Client: What is the target, and where do we start?

Consultant: The target is a DUF2383 domain-containing protein from Pirellulaceae, possibly just one domain of it: MTTSTNDLLNRLQILLERSLPMYLSYAPPHTLKSQSGVLSVLSQMVEDQKRAVDRISLLIAENGGVVDHGEFPITFTSLHDLSAEYLVKMTIERQKRTITAIEKIADQLTFAPFAQGLAREVIGEAKGHLENLEELERDLAATPA

The starting design is a 90-residue minibinder: MLRKIARIIAELYKEVLDENPGLSYGKRFNEVKKRFKERLKEEGIELPEEKAGVFAALAFDILQRMKEKGKLEVNEETIEKLLKIFRRGN

A model of the two together, with the target as the first chain:
Amino acid sequence: MTTSTNDLLNRLQILLERSLPMYLSYAPPHTLKSQSGVLSVLSQMVEDQKRAVDRISLLIAENGGVVDHGEFPITFTSLHDLSAEYLVKMTIERQKRTITAIEKIADQLTFAPFAQGLAREVIGEAKGHLENLEELERDLAATPA
Amino acid sequence: MLRKIARIIAELYKEVLDENPGLSYGKRFNEVKKRFKERLKEEGIELPEEKAGVFAALAFDILQRMKEKGKLEVNEETIEKLLKIFRRGN
Repeated sequence: MTTSTNDLLNRLQILLERSLPMYLSYAPPHTLKSQSGVLSVLSQMVEDQKRAVDRISLLIAENGGVVDHGEFPITFTSLHDLSAEYLVKMTIERQKRTITAIEKIADQLTFAPFAQGLAREVIGEAKGHLENLEELERDLAATPA
Repeated sequence: MLRKIARIIAELYKEVLDENPGLSYGKRFNEVKKRFKERLKEEGIELPEEKAGVFAALAFDILQRMKEKGKLEVNEETIEKLLKIFRRGN
């Protein structure tokens, strides 16, 4: 069975659109409201990811495909009582899994070089986001509220 | 034009690597991509931004793999390898 380029691109954009940073921007827990540093890092991730999703959606449409934005995991609805430190840790662990998933998608795009390049660009940005999250986690540990 | 683009990205990759060998994968990629887009403007090369990012990512993937294997050299063989990928994606 051959997975189509558009199927892989839809998987890619769902990984970004329905990621934890996007959810936390959509429905921010009260525990984050006083955490301007956390909110700033998440906002930059969200801005980059929205731009990537727009580019991926456009490519799917240009290829004659149907764009599928998916839905947030239902488990995200239980996060609003968690501490900022715990949310950042959870975001880091999920980002690592997301990067692995995108790498697998990119590896399957060998015969669609432009789509593969776009997936590789997303990987590069996601790894930068991961490092920013890890720096944030260290900063939170160094300056407890 | 593609050969010039490949040479620019490869030179920028080496430059960023030499300036900060300990830079993370993601930060190195973002810096190379940023400098590539700036260089395109400086040299008046017309390339849509979405293609510029894609070319930067395709080249970066190859160059980073070469660096990880201890085989990174910015020479004509490397440029031809990048060209092959660019031509398929163009």

Every structure and outcome here is a model's prediction rather than a laboratory measurement.

The binder lays its second and third helices against a mostly helical stretch of the target, from P113 to N132. Binder F29 and V54 make nonpolar contacts, while binder K33 and D61 pair with opposite charges on the target.

Client: What happens with G26->D?

Consultant: G26, in the binder's second helix, grazes target G124, K127 and G128. Predicted affinity falls sharply, and the model cannot place the binder with confidence. The helices probably approach too closely here to admit aspartate. The starting design remains the running best.

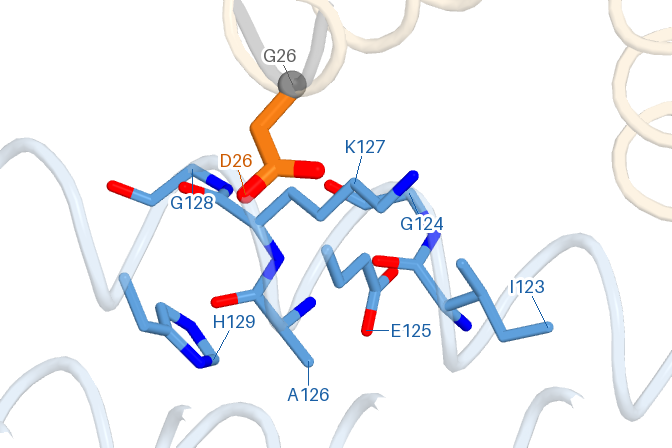
G26->D laid onto the earlier pose near target G124, K127 and G128, with the old residue gray, the new one orange and target residues blue. Throughout, dashed lines are the polar contacts of just the one model drawn; the description keeps to bonds found in a majority of the models.

Client: How about D61->H?

Consultant: D61, in the binder's third helix, rests against target R120 and forms a salt bridge with it. Predicted affinity rises, so H61 is carried forward. Histidine keeps the contact without the bridge, and binder R65 no longer sits near the similarly charged R120. Relief of that repulsion may help, as may a flat ring against arginine.

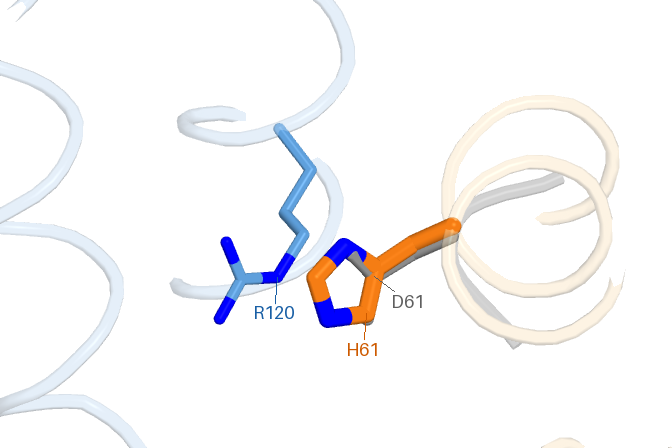
D61->H beside target R120.

Client: And R88->K?

Consultant: R88, in the binder's fourth helix, leans on target P113. Predicted affinity holds steady, and the running best keeps arginine. Lysine reaches the same proline, suggesting that either chain can supply this contact.

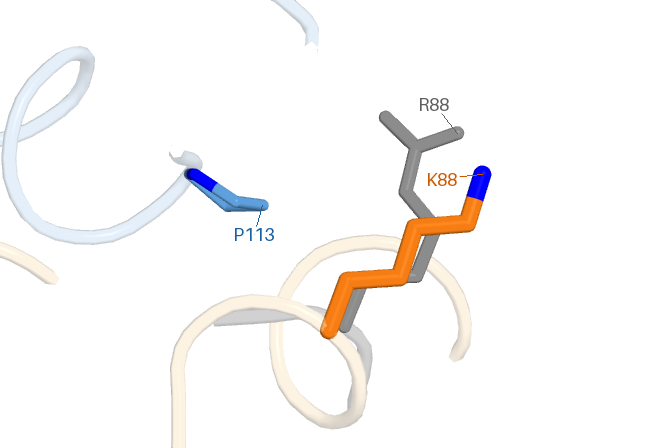
R88->K beside target P113.

Client: What does V54->L do?

Consultant: V54, in the binder's third helix, nestles against target F114, G117 and L118, with a backbone hydrogen bond to target E121. The edit brings a steep fall in predicted affinity and is dropped. Leucine meets the same nonpolar patch but loses the hydrogen bond, perhaps because its extra length shifts the helix.

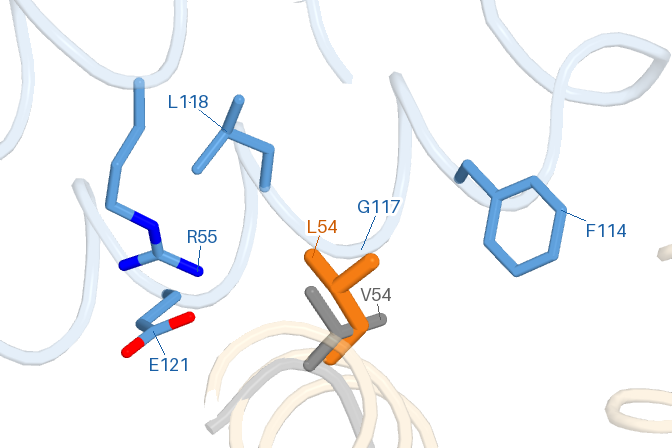
V54->L with target R55, F114, G117, L118 and E121.

Client: What about H61->L?

Consultant: Binder H61 lies against target R120. With leucine, predicted affinity falls a long way, so histidine stays. Leucine still touches R120, while binder G26 gains a backbone hydrogen bond to target E131 and binder K33 settles against target E121. Those gains don't explain the loss; possibly arginine prefers a polar ring to a branched hydrocarbon.

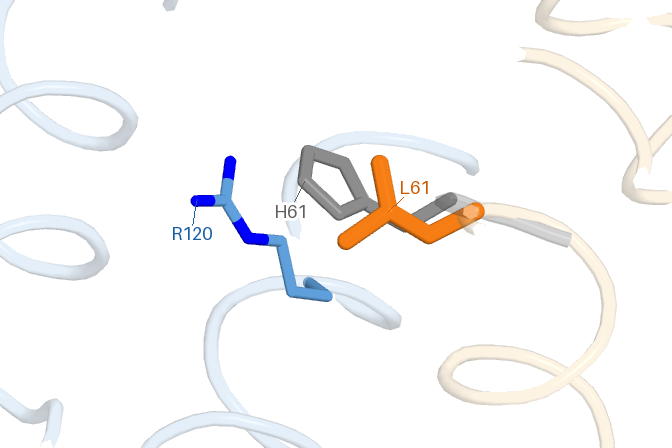
H61->L beside target R120.

Client: And G26->Q?

Consultant: This replaces the binder glycine that skims target G124, K127 and G128. Predicted affinity falls heavily, with no dependable binding arrangement, and glycine is kept. Neutral glutamine fares like charged aspartate, which points to a lack of room.

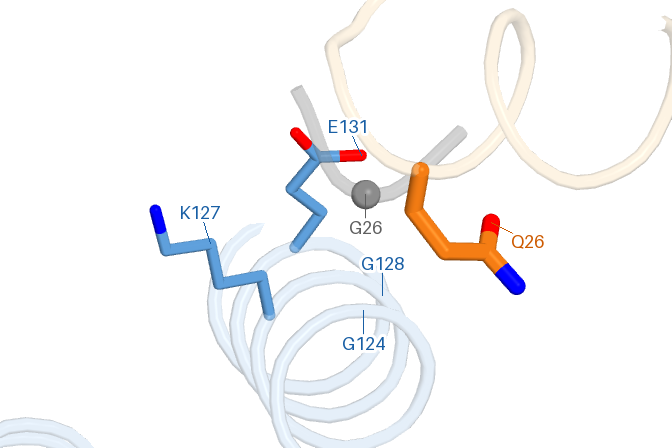
G26->Q with target G124, K127, G128 and E131.

Client: Where does A57->G lead?

Consultant: A57, in the binder's third helix, presses on target R120 and E121. Predicted affinity rises, and G57 joins H61 in the running best. Glycine only brushes target G117, R120 and E121, but binder K33 now lies against E121. Glycine usually costs helix stability, yet removing the methyl group may let the neighbors fit better.

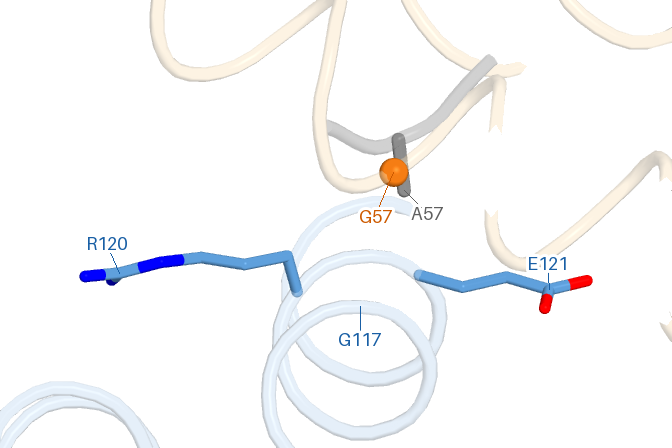
A57->G with target G117, R120 and E121.

Client: What does the step H61->M give?

Consultant: Here the binder gives up the histidine resting on target R120. The result is a large fall in predicted affinity, so the edit is discarded. Methionine reaches both target Q116 and R120, but broader contact apparently cannot replace the ring's shape or polarity.

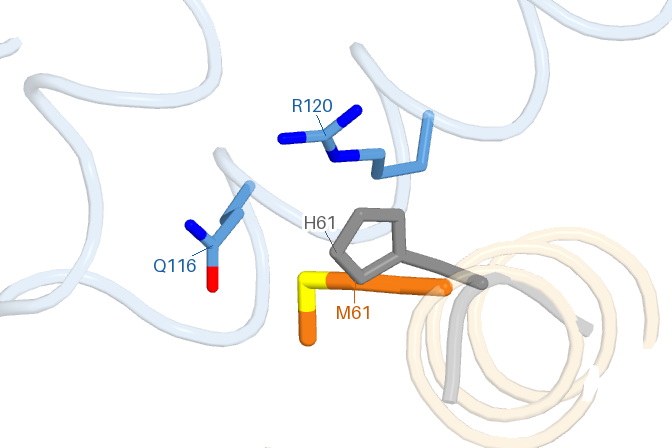
H61->M with target Q116 and R120.

Client: How does K27->F fare?

Consultant: In the running best, K27 of the binder's second helix forms a salt bridge with target E135. Predicted affinity is about the same, and lysine is retained. Phenylalanine spreads over target G128, E131, N132 and E135, and binder R88 gains a hydrogen bond to the backbone of target T110. The new contacts may simply offset the lost charge pair.

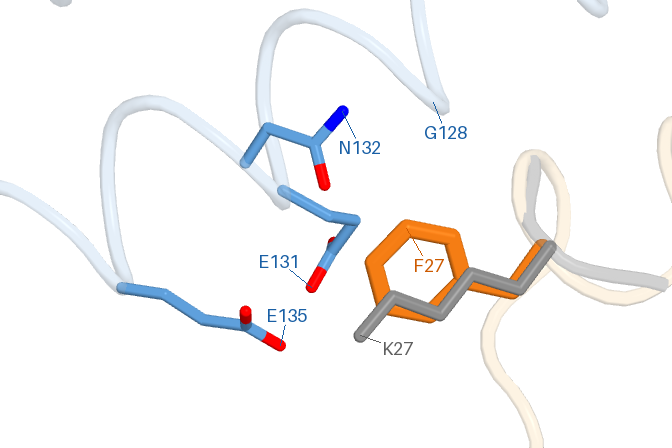
K27->F with target G128, E131, N132 and E135.

Client: And R88->I?

Consultant: At this point binder R88 makes only glancing contact with target P113. Predicted affinity hardly moves, leaving the running best as it is. Isoleucine sits more fully against the proline. Since arginine, lysine and isoleucine perform alike, this position seems tolerant.

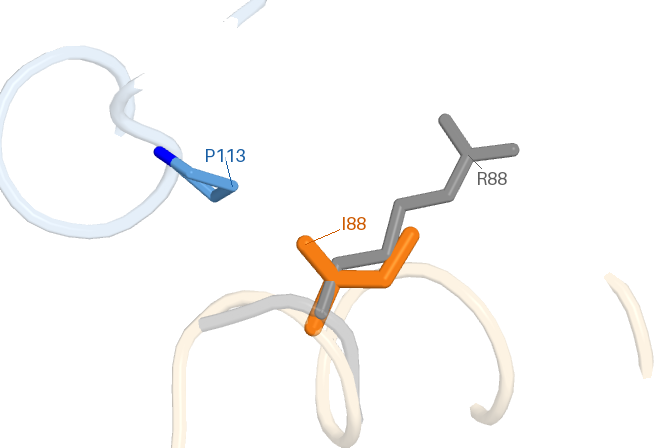
R88->I beside target P113.

Client: What about H61->D, with G57 now present?

Consultant: That swaps the binder histidine on target R120 for the original aspartate. Predicted affinity falls steeply, and H61 stays. The salt bridge returns, but binder R65 is again close to R120. As before, the charge pair seems not to make up for that repulsion or the missing ring.

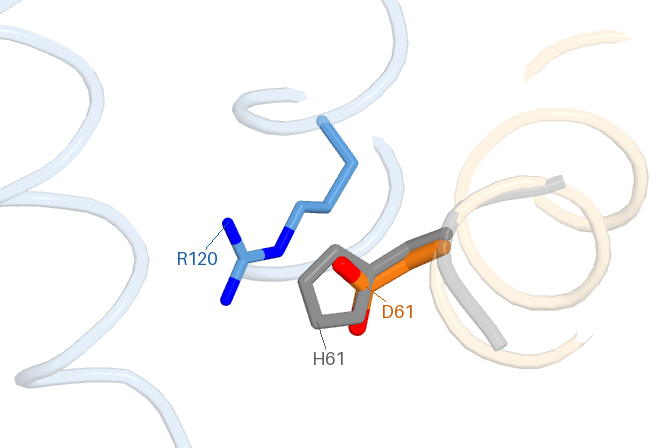
H61->D beside target R120.

Client: And H61->L alongside G57?

Consultant: The binder residue being replaced is again the histidine against target R120. Down goes predicted affinity, by a wide margin, and leucine is set aside. It maintains the contact, while binder R65 approaches R120. That repulsion doesn't appear with the earlier leucine or methionine, so losing the ring is the likelier shared cause.

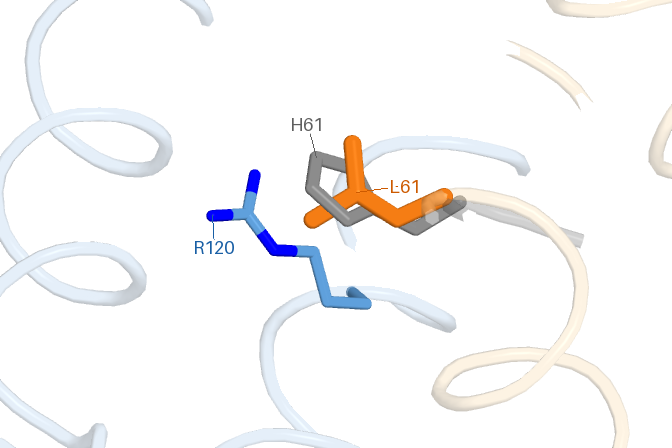
H61->L in the G57 design, beside target R120.

Client: What comes of K33->Q?

Consultant: K33, in the binder's second helix, lies along target E121 and forms salt bridges with E121 and E125. Predicted affinity falls markedly, so lysine remains. Glutamine hydrogen-bonds to E121, and binder H61 gains a hydrogen bond to target R120. Neutral bonds probably cannot substitute for a positive charge between these glutamates.

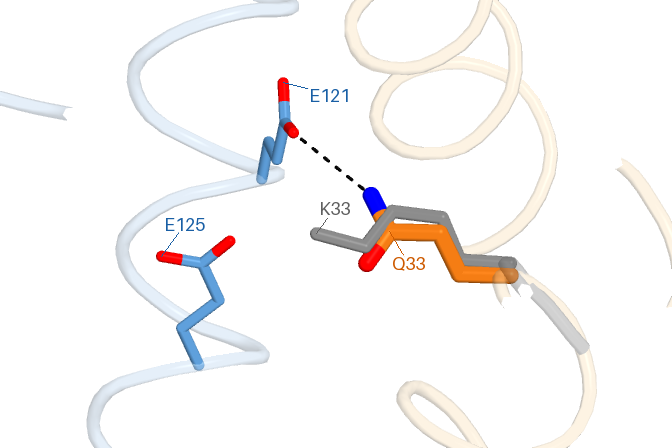
K33->Q with target E121 and E125.

Client: How about F29->Y?

Consultant: F29, in the same binder helix, covers target E121 and G124. This step produces a severe fall in predicted affinity, and the docking becomes uncertain. Tyrosine adds only a hydroxyl, which may lack space or a hydrogen-bonding partner. The running best keeps phenylalanine.

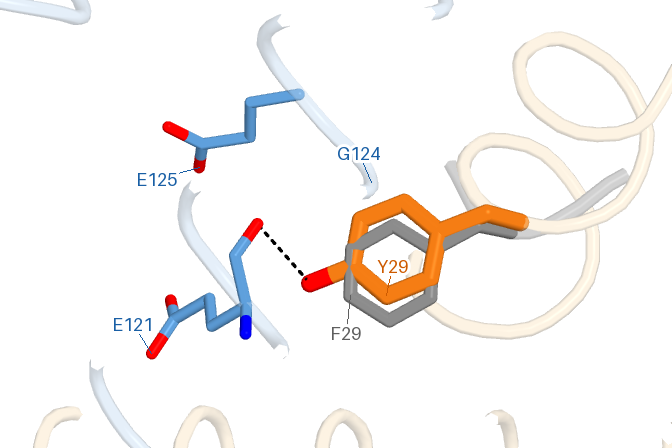
F29->Y with target E121, G124 and E125.

Client: And G53->K?

Consultant: G53, in the binder's third helix, just reaches target E121. Predicted affinity falls drastically, and no reliable complex emerges, so glycine stays. Lysine could in principle pair with that glutamate, but its bulk probably doesn't fit, and the nearby target R55 might repel it.

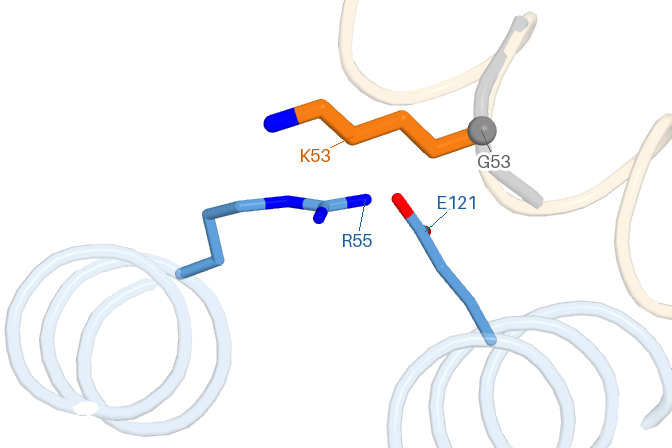
G53->K laid onto the earlier pose, with target R55 and E121.

Client: What does S24->P do?

Consultant: S24, in the loop before the binder's second helix, touches target E131 and hydrogen-bonds to it. Predicted affinity rises sharply, and P24 is carried forward. Proline still rests on E131, and the backbone of binder Y25 gains a hydrogen bond to that glutamate, while binder E50 stops leaning on target R55. Proline may stiffen the loop and hold the start of the helix toward E131.

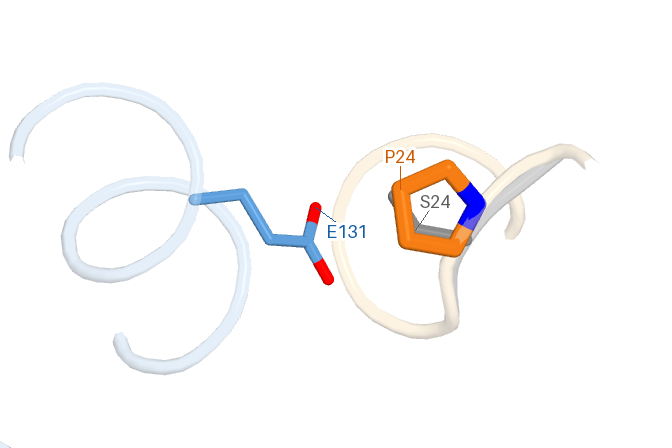
S24->P beside target E131.

Client: Which design is best overall?

Consultant: The one combining D61->H, A57->G and S24->P, with a confidently modelled interface and predicted affinity far above the start: MLRKIARIIAELYKEVLDENPGLPYGKRFNEVKKRFKERLKEEGIELPEEKAGVFAGLAFHILQRMKEKGKLEVNEETIEKLLKIFRRGN

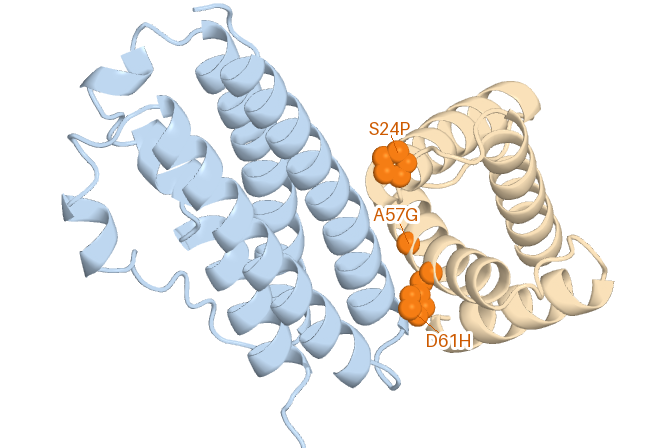
The whole final complex, with the target pale blue, the binder pale orange and side chains that differ from the start as orange spheres.

Client: So what does this target want from a binder?

Consultant: The predictions favor a close fit against the target helix bearing G117, G124 and G128, whose lack of side chains lets a binder come near. On the binder, that means glycine at 26, 53 and 57, valine at 54 against the nonpolar patch, and phenylalanine at 29 over target G124.

They also favor specific partners for the target's charges: binder K33 between E121 and E125, and binder H61 against R120. Proline suits binder position 24, where the backbone of the following residues, Y25, G26 and K27, hydrogen-bonds to target E131. Binder positions 27 and 88 look more forgiving.

The edits they weigh against are added bulk at binder 26, 29, 53 or 54, removal of the charge at 33, and aspartate, leucine or methionine at 61. An extra contact or salt bridge does not by itself mean higher predicted affinity.